# Design review: a nanobody against a lipoyl-binding domain-containing protein

The target is a lipoyl-binding domain-containing protein from unclassified Candidatus Bipolaricaulota.

Target sequence: MKERKDILLPDLGEVEEVTVVGWLKRVGDLVAEGDDLVEVETEKTTFVVPAPASGRIERIAVEKGDKVRIGGLLGEIAID

Starting nanobody, numbered sequentially along the chain: QVQLQESGGGLVQAGGSLRLSCAASGTSVRLLYIGWYRQAPGKERELVAGITIGGRTNYADSVKSRFTISRDNAKNTVYLQMNSLKPEDTAVYYCAALDYAEARFGYWGQGTQVTVSS

Every structure here, and every gain, loss or tie in binding, is computed rather than measured.

## 1. L to I at position 31

The binder's L31, in CDR1, has no lasting contact with the target. The I31 variant is predicted to bind much like the starting design, which remains the incumbent. I31 makes no lasting contact either. Nearby, the binder's R30 and L32 reach target E33 while its Y33 lets go of target V48 and P50, shifts that may offset one another.

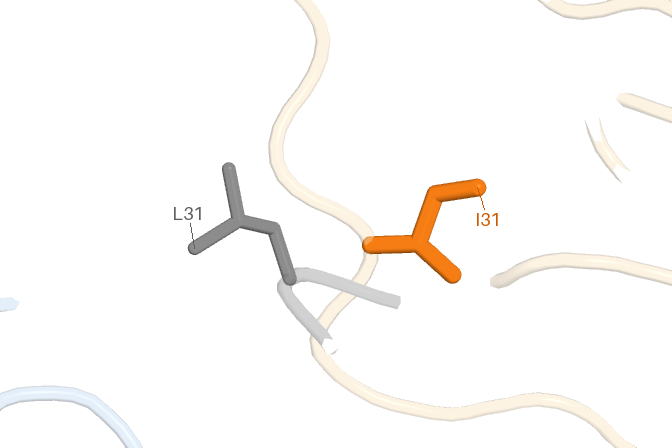
L to I at position 31, with the old binder overlaid on the new pose, the old side chain gray and the new one orange; target residues, otherwise blue, are too distant to appear. Here and below, any dashes link polar atoms that lie close in one sampled model; some don't hold up in repeat predictions, and the text doesn't count them.

## 2. L to R at position 31 and I to P at position 53

The binder's L31 is unengaged, and its I53, in CDR2, rests against target G34. Per the model, the pair probably enhances recognition of the target, and both substitutions enter the incumbent. R31 forms a salt bridge with target E33, and P53 keeps the G34 contact. The new charge pair is a plausible cause, but proline may also stiffen the loop, and the two effects cannot be separated.

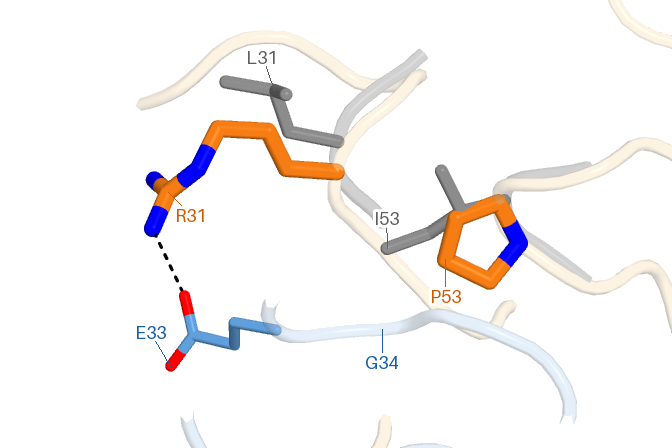
L to R at position 31 and I to P at position 53, with target E33 and G34.

## 3. N to T at position 58 and R to Y at position 104

In CDR2, N58 lies against target T46 and hydrogen-bonds to its backbone. In CDR3, R104 only grazes target P10 and D11. The modelled interface is likely as good as the incumbent's, and neither substitution is kept. T58 loses the hydrogen bond, and Y104 stays peripheral. The binder's Y33 regains a hydrogen bond to the backbone of target V48, which may compensate.

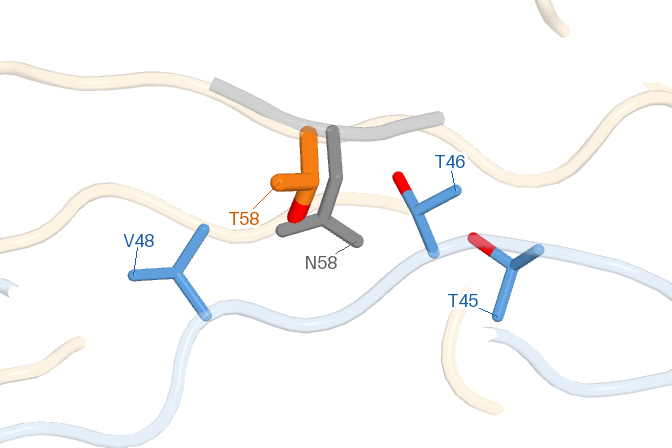
N to T at position 58, with target T45, T46 and V48.

## 4. R to K at position 104

The binder's R104, at the fringe of target P10 and D11, now changes alone. The variant is expected to bind about as strongly as the incumbent, which stands. K104 keeps the positive charge and the same glancing contact, suggesting that this side chain contributes little.

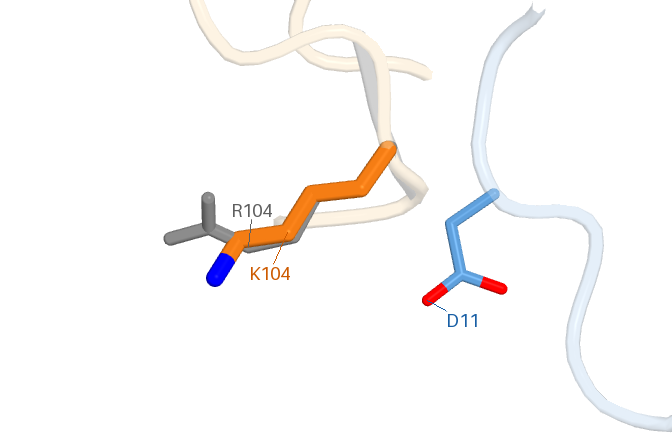
R to K at position 104, with target D11.

## 5. Y to R at position 33

The binder's Y33, in CDR1, sits against target F47 and P50. The R33 variant is a weaker predicted binder than the incumbent, so Y33 stays. Arginine still meets F47 but loses P50, and the binder's A103 comes away from target P10. A flexible, charged side chain is probably a poor cover for this nonpolar patch.

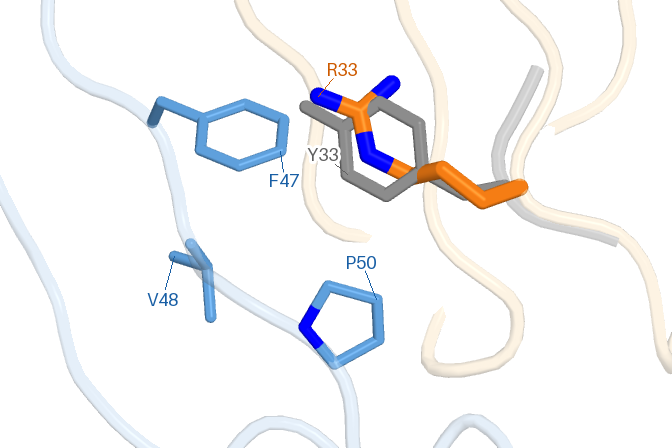
Y to R at position 33, with target F47, V48 and P50.

## 6. L to R at position 98 and F to L at position 105

Both residues belong to CDR3: L98 touches target P50, and F105 touches target F47. Per the model, the pair probably impairs recognition severely, and it is dropped. The variant has no reliable bound structure, so its contacts cannot be read. A charge in a hydrophobic contact, the loss of an aromatic ring, or both could be responsible.

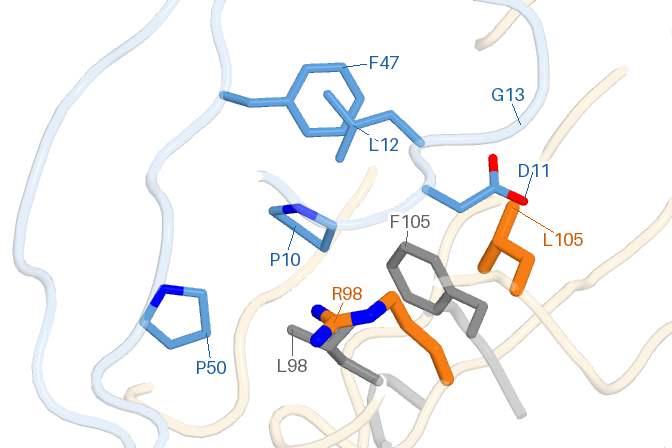
L to R at position 98 and F to L at position 105, with target P10, D11, L12, G13, F47 and P50.

## 7. G to R at position 54

The binder's G54, in CDR2, makes no consistent contact. The computed interface is likely better than the incumbent's, and R54 is carried forward. It lies along target D35 and D36, forms a salt bridge with D35 and hydrogen-bonds to the backbone of target E33. A long, positive side chain appears to suit this acidic loop, outweighing lost CDR3 contacts with target G34 and P10.

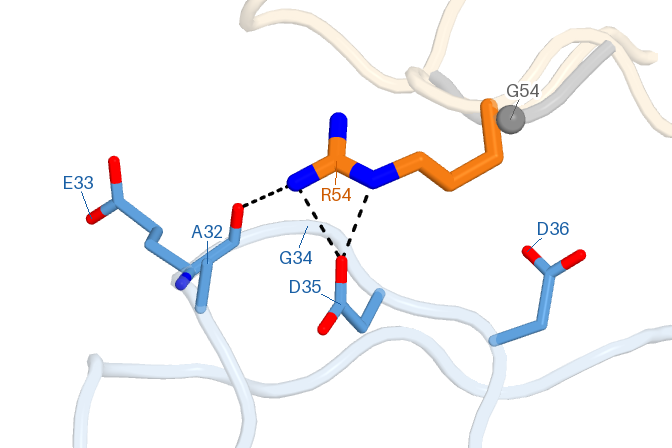
G to R at position 54, with target A32 through D36.

## 8. Y to F at position 100 and A to L at position 103

In CDR3, Y100 covers target E33, P50 and P52, while A103 shares a backbone hydrogen bond with target D11. The variant is predicted to bind less strongly than the incumbent and is set aside. L103 keeps that bond and adds contacts with target L8 and P10, but F100 retains only P50. The bulkier L103 may shift the loop, although this pair alone cannot establish the cause.

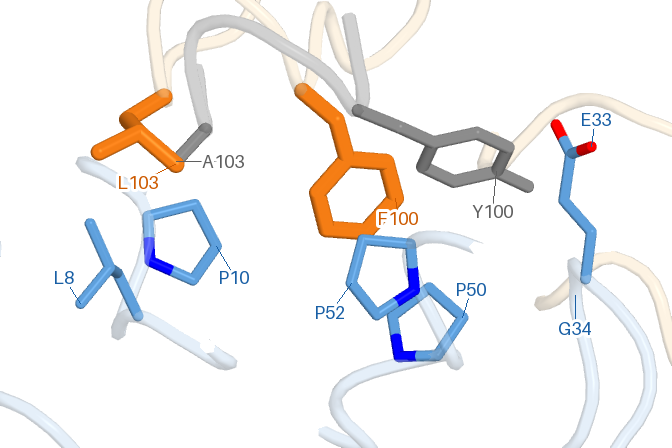
Y to F at position 100 and A to L at position 103, with target L8, P10, E33, G34, P50 and P52.

## 9. R to L at position 56

The binder's R56, in CDR2, rests on target D36 and V48 and forms a salt bridge with D36. The L56 variant is modelled as a weaker binder than the incumbent, so R56 remains. Leucine touches both residues but cannot pair with the carboxylate, which points to charge as the useful feature.

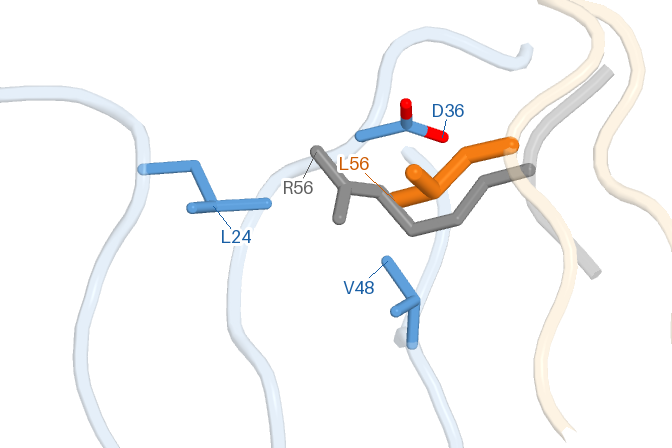
R to L at position 56, with target L24, D36 and V48.

## 10. Y to N at position 33

The ring of the binder's Y33 contacts target F47 and P50. Per the model, asparagine probably impairs recognition, and the incumbent is unchanged. N33 only skims target F47, V48 and P50, and the binder's R54 loses its hydrogen bond to target E33. Asparagine seems too short and polar to fill this site.

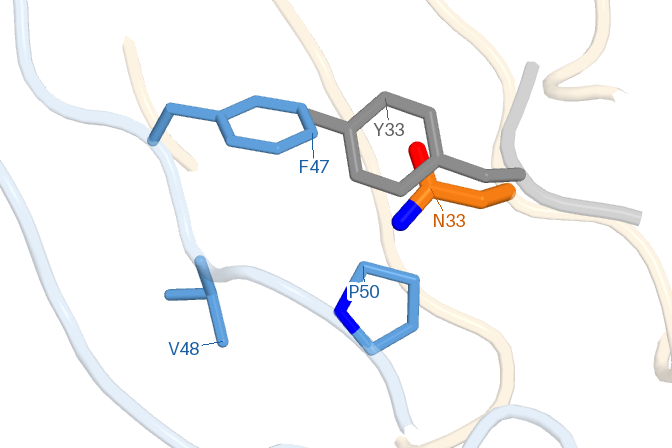
Y to N at position 33, with target F47, V48 and P50.

## 11. Y to F at position 100

The binder's Y100, against target E33, P50 and P52, changes with A103 left in place. The predicted interface is likely on a par with the incumbent's, so F100 is not adopted. It keeps those contacts and adds target G34, suggesting that the hydroxyl is dispensable. This also implicates L103 in the loss in variant 8, either alone or in combination with F100.

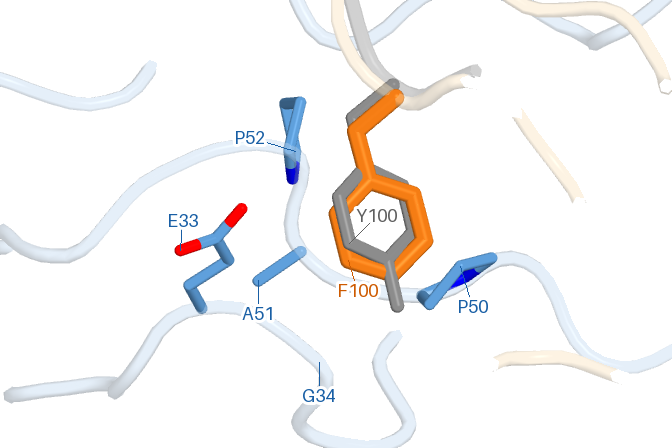
Y to F at position 100, with target E33, G34, P50, A51 and P52.

## 12. N to F at position 58

The binder's N58 touches target T46 and hydrogen-bonds to its backbone. The variant is computed to bind about as strongly as the incumbent, which keeps N58. F58 moves onto target F47, while the binder's Y33 shifts from F47 to target V48. The binder's R54 and Y59 lose hydrogen bonds to target E33 and T45, respectively. The rearrangement looks like an even trade.

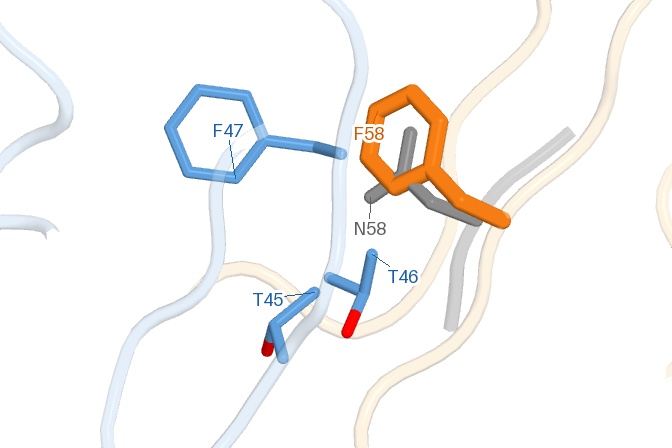
N to F at position 58, with target T45, T46 and F47.

## 13. R to Y at position 56

The binder's R56 pairs with target D36 and leans on target V48. The Y56 variant is expected to be a weaker binder than the incumbent and is discarded. Tyrosine has only a marginal contact with D36. Like leucine, it gives up the salt bridge, strengthening the case for a positive charge here.

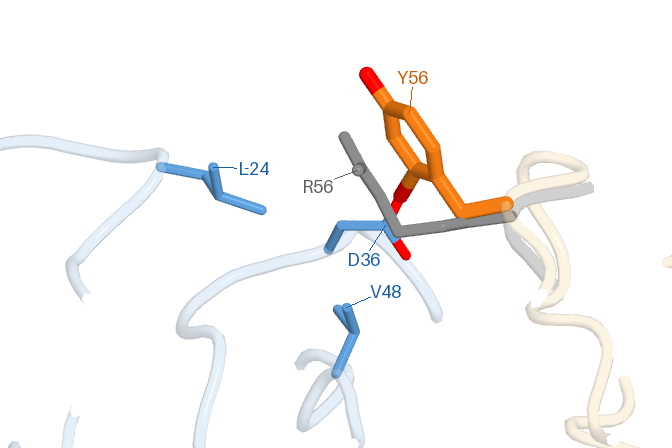
R to Y at position 56, with target L24, D36 and V48.

## 14. Y to L at position 33 and L to M at position 98

The binder's Y33 meets target F47 and P50, and its L98 meets target P10 and P50. Per the model, the pair probably leaves recognition intact, and the incumbent stands. L33 preserves both of tyrosine's contacts, whereas M98 only brushes target D11 and L12. Hydrophobic bulk may therefore matter more than aromaticity at position 33, and position 98 appears to tolerate another nonpolar residue, at least in this pairing.

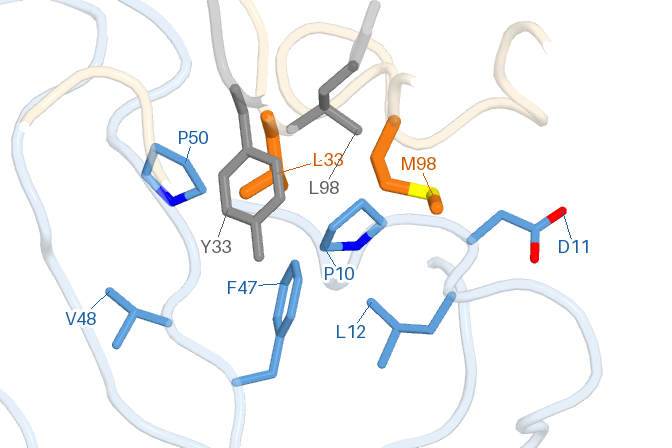
Y to L at position 33 and L to M at position 98, with target P10, D11, L12, F47, V48 and P50.

## 15. R to N at position 54

The binder's R54 engages target E33, D35 and D36, with a salt bridge to D35. The modelled interface is likely worse than the incumbent's, so R54 is retained. N54 touches D36 and hydrogen-bonds to its backbone, but loses E33 and D35. A short, neutral donor apparently cannot replace arginine's reach and charge.

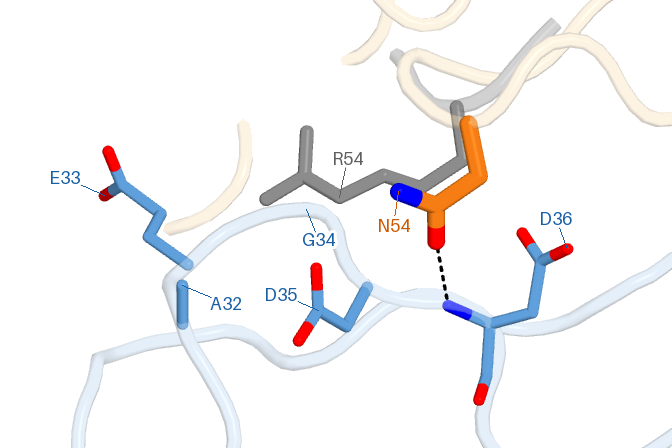
R to N at position 54, with target A32 through D36.

## 16. R to P at position 54 and L to S at position 98

The binder's R54 holds the target's acidic loop, and its L98 lies against target P10 and P50. The variant is predicted to bind far less strongly than the incumbent and is rejected. The model cannot place it on the target with any certainty. Proline removes a charge and constrains the backbone, while serine removes nonpolar bulk; either or both may explain the loss.

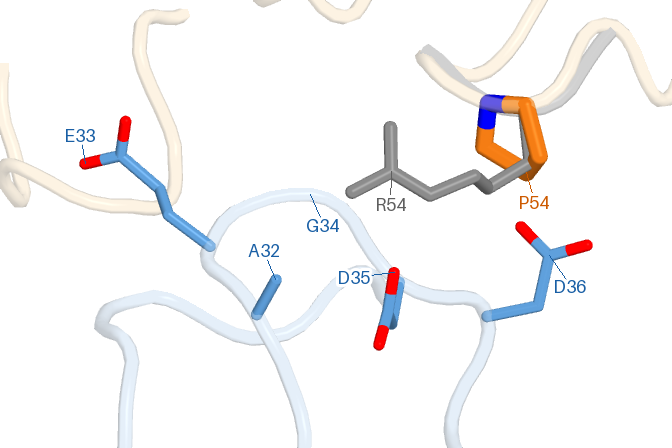
R to P at position 54, with the variant overlaid on the earlier design's pose beside target A32 through D36.

## 17. Y to L at position 100

The binder's Y100 lies across target E33, P50 and P52. The L100 variant is a stronger predicted binder than the incumbent and replaces it. Leucine touches the same residues, and the backbone of the binder's framework residue A60 gains a hydrogen bond to target T45. The smaller side chain may let the binder seat better, but the local contacts do not explain the gain.

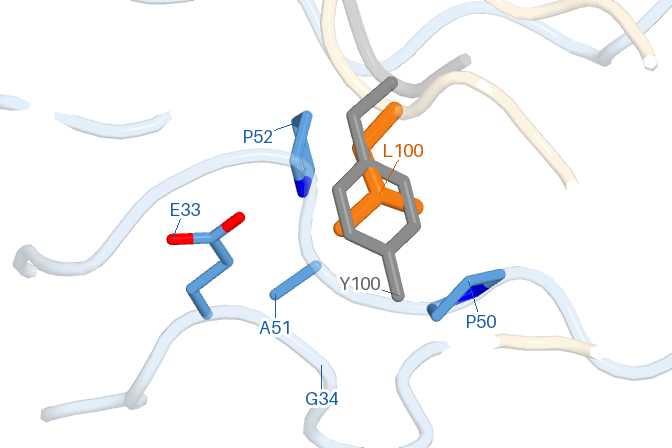
Y to L at position 100, with target E33, G34, P50, A51 and P52.

## The resulting design

Variant 17 is the best overall, with a confidently modelled interface and far better predicted binding than the starting design. It carries L to R at position 31, I to P at position 53, G to R at position 54 and Y to L at position 100.

Final sequence: QVQLQESGGGLVQAGGSLRLSCAASGTSVRRLYIGWYRQAPGKERELVAGITPRGRTNYADSVKSRFTISRDNAKNTVYLQMNSLKPEDTAVYYCAALDLAEARFGYWGQGTQVTVSS

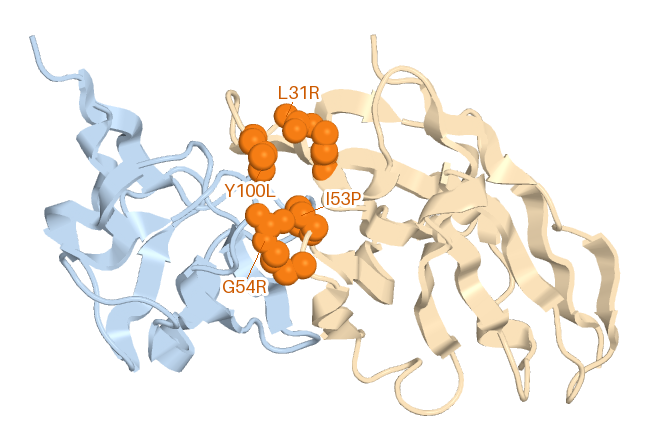
The final complex, with the target pale blue, the binder pale orange and the side chains that differ from the start as orange spheres.

## What this target wants from a binder

The predictions favor positive side chains facing the target's acidic stretch from E33 to D36. Arginines at binder positions 54 and 56 have the clearest support. R54 pairs with target D35, while R56 pairs with target D36 in earlier models and target E39 in the final one. The binder's R31, which pairs with target E33, is supported only together with P53.

Around target F47, P50 and P52, the predictions favor hydrophobic side chains at binder positions 33, 98, 100 and 105. Position 33 takes tyrosine, or leucine when paired with M98. At position 100, leucine does better than either aromatic tried. L98 and F105 are sensible to keep, though neither is changed alone. Binder positions 58 and 104 appear tolerant. The binder's residues 59 to 61 and A103 bond through their backbones to target K44, T45 and D11, so their conformation is probably worth preserving.

The predictions disfavor arginine or asparagine at binder position 33, loss of the positive charge at 54 or 56, and probably added bulk at 103. Charged or polar residues at 98 also warrant caution: both of the largest predicted losses include one, each alongside another substitution.